Biochemist: The target is an HTH hxlR-type domain-containing protein from Bacillales, with this sequence: MIELKKADLSCPFTAAQKVLSGKWSFMIIFHLKDGPIRFNELLRKFDGLTHASLTKQLKQLESFQIIHREVYNQVPPKVEYSLTDLGKKLYPMINVLTEWGSEYIENCKIN

The starting nanobody, numbered sequentially along its chain, is: QVQLQESGGGLVQAGGSLRLSCAASGNSALDDLMGWYRQAPGKEREFVAAIVSDGTAFYADSVKGRFTISRDNAKNTVYLQMNSLKPEDTAVYYCASDDGDYWGQGTQVTVSS

Folding the sequences together gives this model.
């Protein structure tokens, strides 16, 4: 299990940076905002992301309690991924990042 | 994209055993949820067994106690050990990723009386 070290918890920015350090972390959180999704449906939203890489990224986000993995005990079973309540608190940051990204893109067109 | 290859099917006498294998090809890892389904001639495809990455297994009632699903994540392979086989188990067996989104080509299992 991946855990934040005690020193990491002394600085909120360090903690956040470490939790969101995965190459695809922001995009995964972005695509989970519309509710639970199965692994392969999530994978199909990415170009160039491998099964192995998505598995690693999801495991890391789960270990930090940002996402929830639900195994439905039914026949046949189903596994879905969703944001936790803590993970959902990242929505305002995702929105601001998107707005800044739009402004950056427009600036590149002018300059 | 995951490509799955089943193997291990064949002809076996009732009461016998077979072990099916399913390998994910290329650089793909197994999905968190992997499963086996089967389709007999003239019937709809039916669920047989599934296993998640932590080893928790699920079985259809018709095979519970006789079949065992397992996985080797290092080899990217899923197995189905089929014991006490019955003629009713005759079907093409398919390995599937996730909730059936990707399928292998199938392997024939025929159980003679």
């Amino acid at each position: 299990m991946i855990e934040l070290k005690k020193a990491d918890l002394s600085c909120p920015f360090t903690a956040a940076q470490k939790v969101l350090s995965g190459k695809w972390s922001f995009m995964i959180i972005f695509h989970l905002k519309d509710g639970p999704i199965r692994f392969n449906e999530l994978l199909r939203k990415f170009d160039g992301l491998t099964h192995a890489s998505l598995t690693k990224q999801l495991k890391q986000l789960e270990s930090f309690q940002i996402i929830h993995r639900e195994v439905y005990n039914q026949v046949p079973p189903k596994v879905e991924y969703s944001l936790t309540d803590l993970g959902k608190k990242l929505y305002p940051m995702i929105n601001v990042l998107t707005e800044w990204g739009s402004e950056y893109i427009e600036n590149c067109k002018i300059n | 994209q995951v490509q799955l290859q089943e193997s291990g099917g064949g002809l076996v006498q009732a009461g016998g055993s077979l072990r099916l294998s399913c390998a994910a090809s290329g650089n793909s890892a197994l999905d968190d949820l992997m499963g086996w389904y089967r389709q007999a001639p003239g019937k709809e495809r039916e669920f047989v067994a599934a296993i998640v990455s932590d080893g928790t297994a699920f079985y259809a009632d018709s095979v519970k106690g006789r079949f065992t699903i397992s996985r080797d994540n290092a080899k990217n392979t899923v197995y189905l050990q089929m014991n006490s086989l019955k003629p009713e188990d005759t079907a093409v067996y398919y390995c599937a990723s996730d909730d059936g989104d990707y399928w292998g080509q199938g392997t024939q299992v025929t159980v003679s009386s």

Structural biologist: Every structure and binding effect here is computed rather than measured.

Biochemist: How does a mutant with Phe58 to Leu in CDR2 and Asp98 to Asn in CDR3 fare?

Structural biologist: It is predicted to bind more weakly than the starting design, which remains the running best. Phe58 originally rests against the target's Val71, Asn73 and Pro77, and Asp98 against its Arg38. The mutant cannot be placed reliably, so its contacts are unknown.

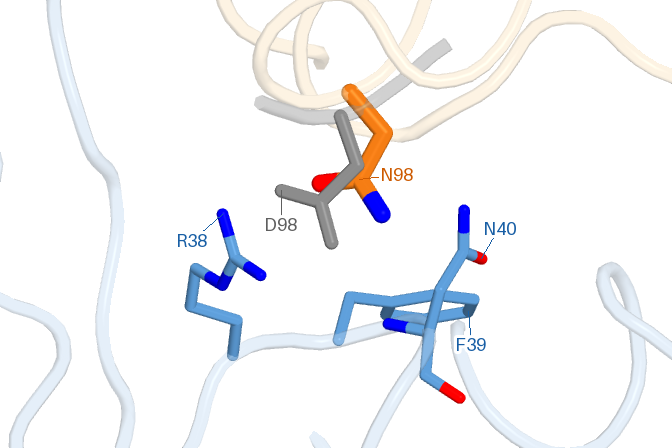
Asp98 to Asn near target Arg38, Phe39 and Asn40, with the old side chain gray, the new one orange and target residues blue. Only one of the repeated predictions is pictured each time, with dashes for its possible hydrogen bonds; the text counts only contacts that most of the models share.

Biochemist: What about Ala29 to Ile in CDR1, with Phe58 to His?

Structural biologist: That pair also scores below the starting design. Ala29 only grazes the target's His51 and Ala52, while histidine puts a more polar ring where Phe58 meets a largely nonpolar patch. The pose is again uncertain, and neither substitution can be singled out.

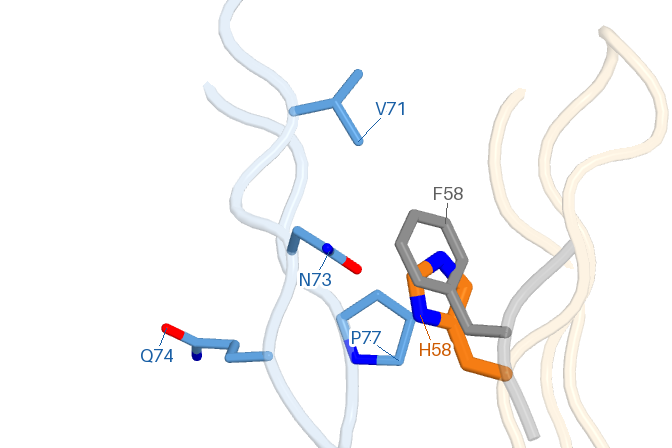
Phe58 to His beside target Val71, Asn73, Gln74 and Pro77.

Biochemist: And Asp31 to Ser, in CDR1?

Structural biologist: It is predicted to boost binding greatly and becomes the running best. Asp31 hydrogen-bonds to the target's helical Asn40 and His51. Serine keeps the Asn40 bond, gives up His51 and settles against Phe39. The binder's Asp32 now reaches Phe39 too, and its Ser97 and Asp101 bond to Asn40. A small, neutral side chain seems to let the neighboring residues fit better.

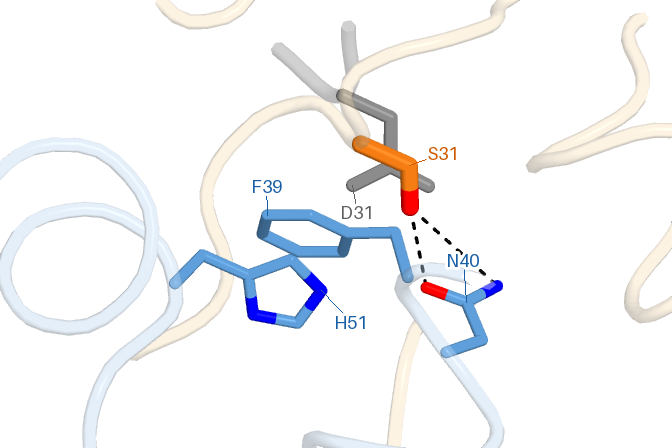
Asp31 to Ser among target Phe39, Asn40 and His51.

Biochemist: What does the same substitution do next door, Asp32 to Ser?

Structural biologist: The mutant scores far below the running best. Asp32 lies against the target's Phe39 and Tyr81, hydrogen-bonds to Tyr81 and forms a salt bridge with Arg69. Serine can hydrogen-bond to Arg69 and Tyr81 but has no charge, and the binder's Ser31 loses its hold on Phe39 and Asn40. Hydrogen bonds alone appear insufficient here.

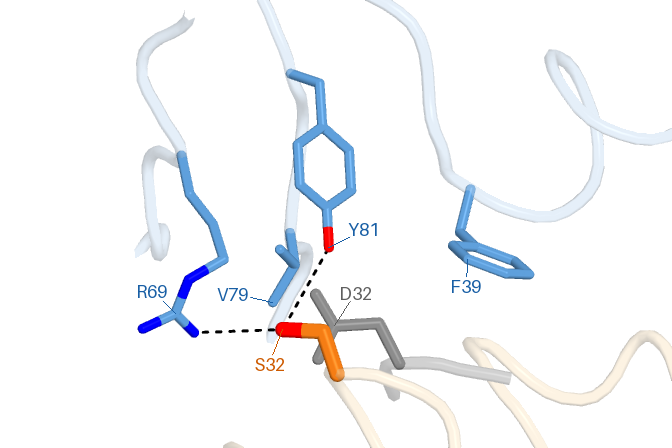
Asp32 to Ser with target Phe39, Arg69, Val79 and Tyr81.

Biochemist: How about Ser31 to Leu?

Structural biologist: Leucine is predicted to diminish binding sharply. It leans on the target's Asn40 and His51, without serine's Phe39 contact or hydrogen bond to Asn40. The binder's Asp101 also loses its bond to Asn40, though Asp98 gains one. A bulky nonpolar group probably fits poorly between these polar neighbors.

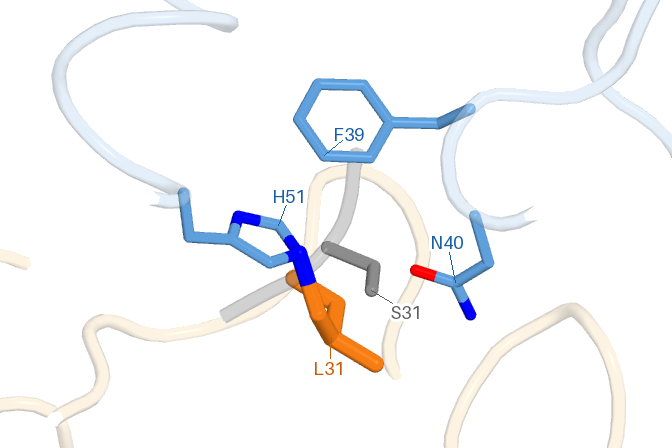
Ser31 to Leu among target Phe39, Asn40 and His51.

Biochemist: Suppose Ala29 goes to Gly, and Val52 in CDR2 goes to Ala.

Structural biologist: Together they are computed to be favorable, and both enter the running best. Where Ala29 merely brushes the target, Gly29 makes a backbone hydrogen bond to His51, perhaps through glycine's flexibility. The binder's residue 52 stays at the fringe of the target's Arg69 and Val79 and no longer grazes Val71, while Asp32 gains contact with Val79. The credit cannot be divided.

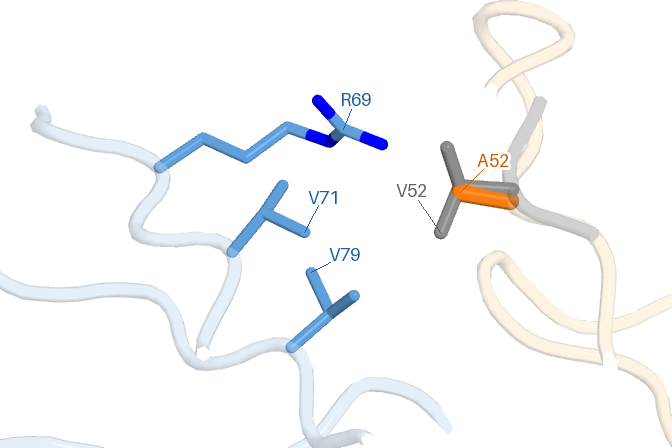
Val52 to Ala near target Arg69, Val71 and Val79.

Biochemist: What happens with Ser31 to Pro plus Asp32 to Phe?

Structural biologist: This mutant is predicted to bind much more weakly, and no trustworthy pose emerges. In the running best both residues touch the target's Phe39, and Asp32 engages Arg69 and Tyr81. Proline restricts the backbone and phenylalanine cannot form a salt bridge, so either could be responsible.

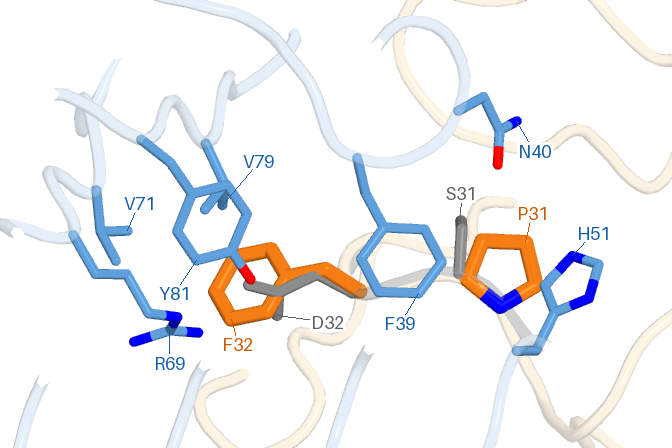
Ser31 to Pro and Asp32 to Phe, laid onto the earlier design's pose, near target Phe39, Asn40, Arg69 and Tyr81.

Biochemist: And returning Ser31 to Asp in this background?

Structural biologist: The reversal scores below the running best. Aspartate keeps the contact with the target's Phe39 and regains the His51 hydrogen bond. However, the binder's Asp98 lets go of Asn40 and Asp32 leaves Val79, although Asp99 finds a salt bridge with Arg44. The His51 bond apparently does not repay the disturbance nearby.

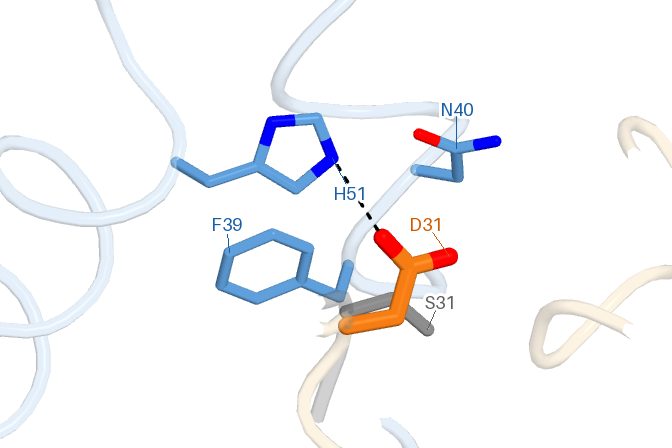
Ser31 to Asp beside target Phe39, Asn40 and His51.

Biochemist: What of Asp32 to Met, with Tyr102 to Asp in CDR3?

Structural biologist: The combination is computed to be strongly unfavorable. It removes both the charge that pairs with the target's Arg69 and the ring that rests on its Asn40. The mutant's placement is too uncertain to show new contacts or say which loss matters more.

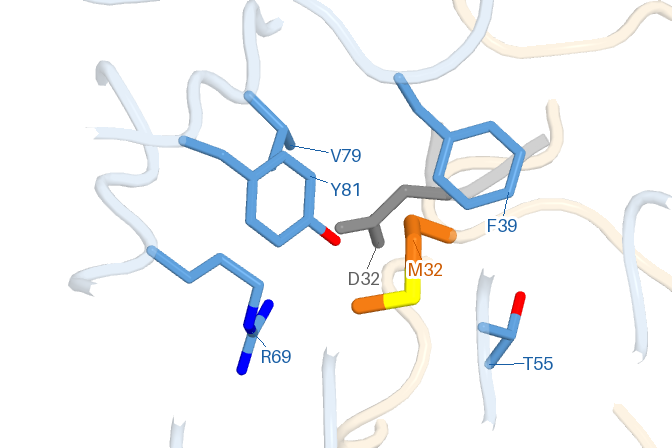
Asp32 to Met with target Phe39, Thr55, Arg69, Val79 and Tyr81.

Biochemist: How do Leu30 to Phe in CDR1 and Ser97 to Gly in CDR3 do?

Structural biologist: They are predicted to diminish binding. Phenylalanine, like leucine, only skims the target's Phe39 and His51. Glycine lacks the hydroxyl of Ser97, and the hydrogen bond to the target's Asn40 disappears, as does the one from Asp101. That is a plausible cause, though the pairing leaves it unproven.

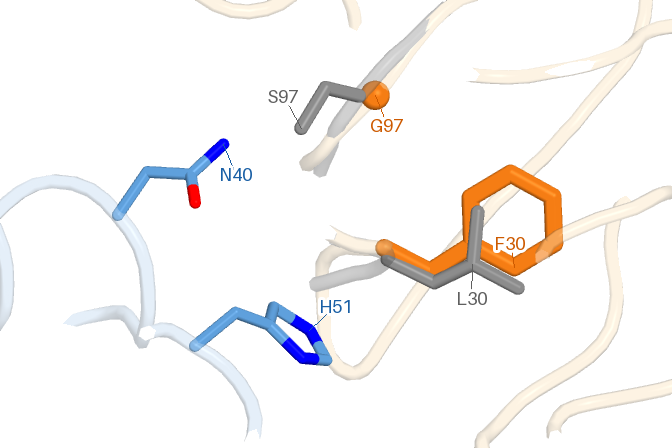
Leu30 to Phe and Ser97 to Gly near target Asn40 and His51.

Biochemist: What does Asp32 to Phe do by itself?

Structural biologist: It scores far below the running best. The ring lies against the target's Arg69, Val71 and Val79, without the salt bridge or the Tyr81 hydrogen bond, and the binder shifts. Its Ser31 leaves Phe39, Asp54 parts from Arg69 and Ser97 loses Asn40. New contacts from Ser28 and Asp98 do not seem to compensate, suggesting that Asp32 anchors the pose.

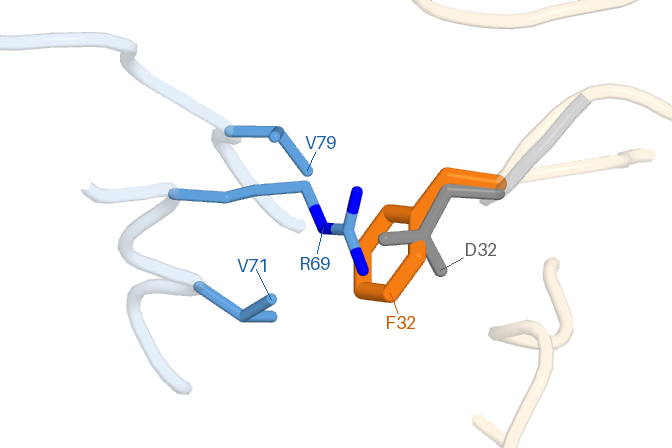
Asp32 to Phe, with the old binder laid onto the new pose, beside target Arg69, Val71 and Val79.

Biochemist: And Asp32 to Glu?

Structural biologist: Predicted binding is essentially unchanged, so the running best keeps aspartate. Glutamate preserves the salt bridge to the target's Arg69, the hydrogen bond to Tyr81 and the contacts with Phe39 and Val79, though the binder's Leu33 slips off Val79. The negative charge appears to matter more than the exact length.

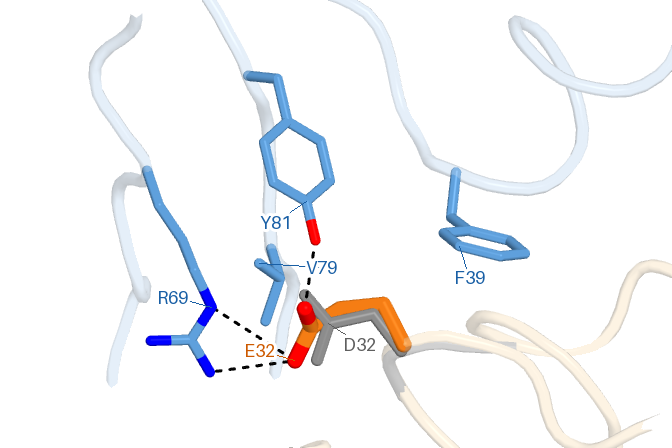
Asp32 to Glu with target Phe39, Arg69, Val79 and Tyr81.

Biochemist: What comes of Ala52 to Thr with Ser53 to Trp, both in CDR2?

Structural biologist: The mutant is predicted to bind more tightly and becomes the running best. Both old residues hardly reach the target. Thr52 now meets its Val71, and Trp53 spreads across Phe39, Thr55, Leu58 and Lys59 in the helices and Arg69 and Tyr81 in the strands. Asp32 loses its Val79 contact and Asp101 its Asn40 bond. Burying the large ring may outweigh those losses, but its effect is not separated from threonine's.

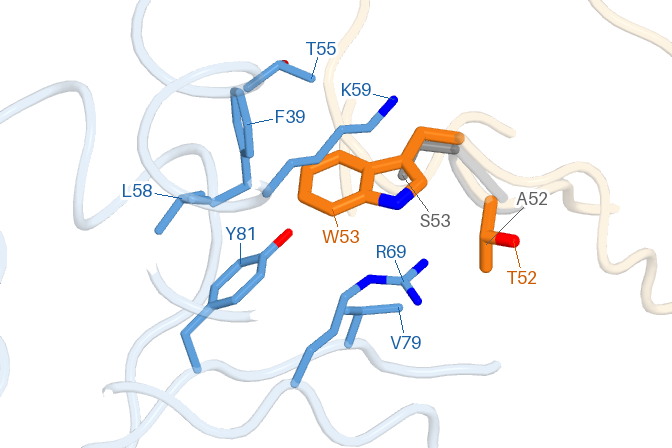
Ala52 to Thr and Ser53 to Trp with target Phe39, Thr55, Leu58, Lys59, Arg69, Val79 and Tyr81.

Biochemist: How does Asp101 to Ala, in CDR3, compare?

Structural biologist: It scores about level with the running best and is not kept. Alanine gives up the contact with the target's Asn40 and the salt bridge with Arg44, and Tyr102 loses its Arg44 bond. However, the binder's Asp99 switches its salt bridge from Arg38 to Arg44, and Ser97 and Asp98 gain backbone hydrogen bonds. The loop seems able to compensate.

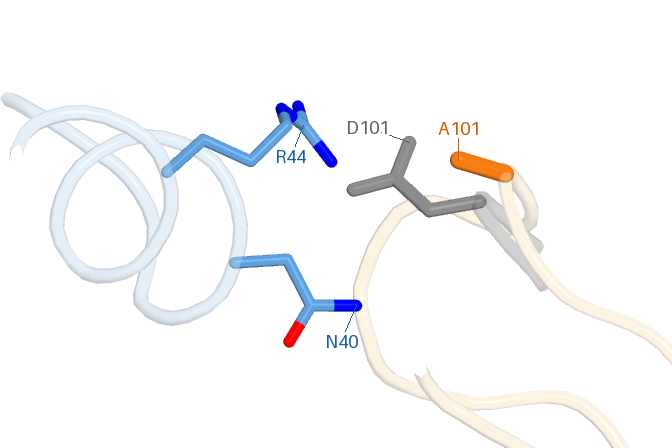
Asp101 to Ala near target Asn40 and Arg44.

Biochemist: What about Phe58 to Asn together with Asp98 to Asn?

Structural biologist: The pair is computed to be unfavorable. Asn58 hydrogen-bonds to the target's Asn73 and still touches Pro77, but loses the ring's contact with Val71. Asp98 bonds to the backbone of the target's Phe39 and Asn40, whereas Asn98 keeps only the Phe39 bond while still lying against Asn40. Either loss could contribute.

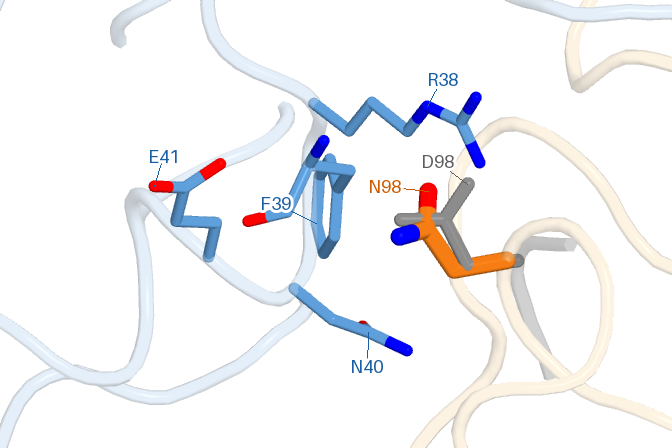
Asp98 to Asn beside target Arg38, Phe39, Asn40 and Glu41.

Biochemist: And Leu30 to Ala with Ser97 to Gly?

Structural biologist: That mutant is predicted to bind more weakly. Leu30 lightly brushes the target's Phe39, His51 and Thr55, and alanine only His51. Gly97 again loses the Asn40 hydrogen bond, and the binder's Tyr102 loses its bond to Arg44. Seeing this with both a larger and a smaller residue 30 points toward Ser97, without isolating it.

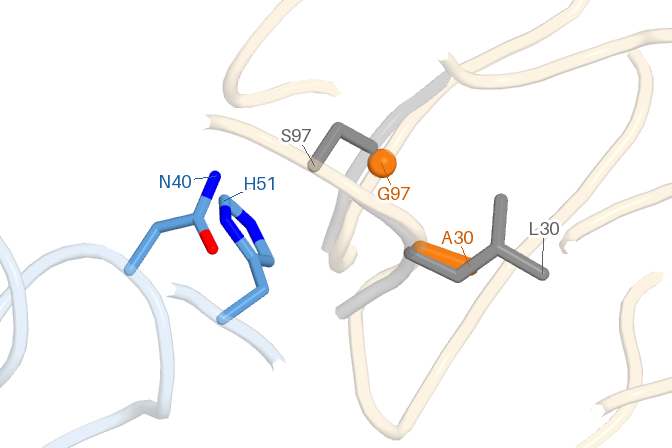
Leu30 to Ala and Ser97 to Gly near target Asn40 and His51.

Biochemist: What is the effect of Ser31 to Arg with Tyr59 to Asp in CDR2?

Structural biologist: They are predicted to diminish binding substantially. Arginine retains serine's contact with the target's Phe39 and hydrogen bond to Asn40, while the backbone bond to His51 passes from the binder's Gly29 to Ser28. Residue 59 has no lasting target contact either way. These contacts do not explain so large a drop.

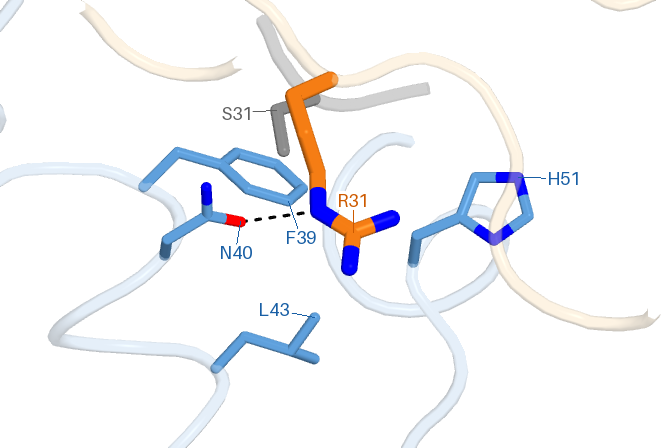
Ser31 to Arg with target Phe39, Asn40, Leu43 and His51.

Biochemist: Which design comes out best overall?

Structural biologist: The one carrying Ala29 to Gly, Asp31 to Ser, Val52 to Thr and Ser53 to Trp. It is predicted to bind far more tightly than the starting design, with a confidently modelled interface: QVQLQESGGGLVQAGGSLRLSCAASGNSGLSDLMGWYRQAPGKEREFVAAITWDGTAFYADSVKGRFTISRDNAKNTVYLQMNSLKPEDTAVYYCASDDGDYWGQGTQVTVSS

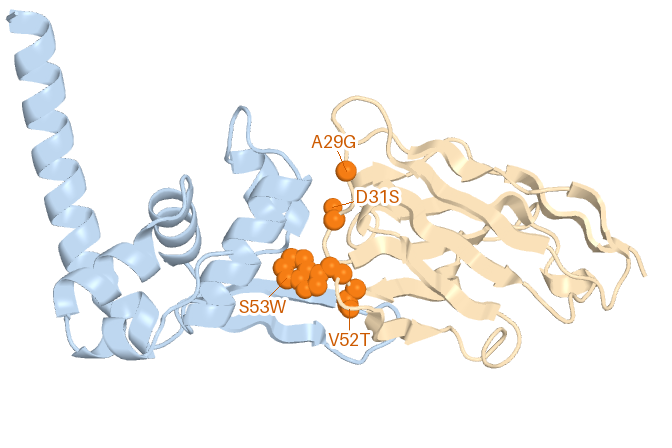
The final complex, with the target pale blue, the binder pale orange and side chains that differ from the start as orange spheres.

Biochemist: So what does this target want from a binder?

Structural biologist: In CDR1, the predictions favor a small, neutral serine at 31, beside the target's Phe39 and Asn40, and an acidic residue at 32, facing Arg69 and Tyr81. These have the clearest support. They also favor Gly29, whose backbone reaches the target's His51, and Thr52 with Trp53, covering Val71 and the surface between helices and strands, though these come from paired substitutions.

The binder's Leu33, Phe47, Ala50 and Phe58 provide nonpolar cover around the target's Pro77, and Asp54 adds a salt bridge to Arg69. In CDR3, the models favor keeping Ser97 and Asp98 as hydrogen-bond partners around the target's Asn40, with an acidic side chain within reach of Arg44, although Asp101 itself appears dispensable.

They argue against larger or charged residues at 31 and against losing the charge at 32. More tentatively, since the evidence comes only from pairs, they disfavor replacing the phenylalanine at 58 or removing the hydroxyl at 97.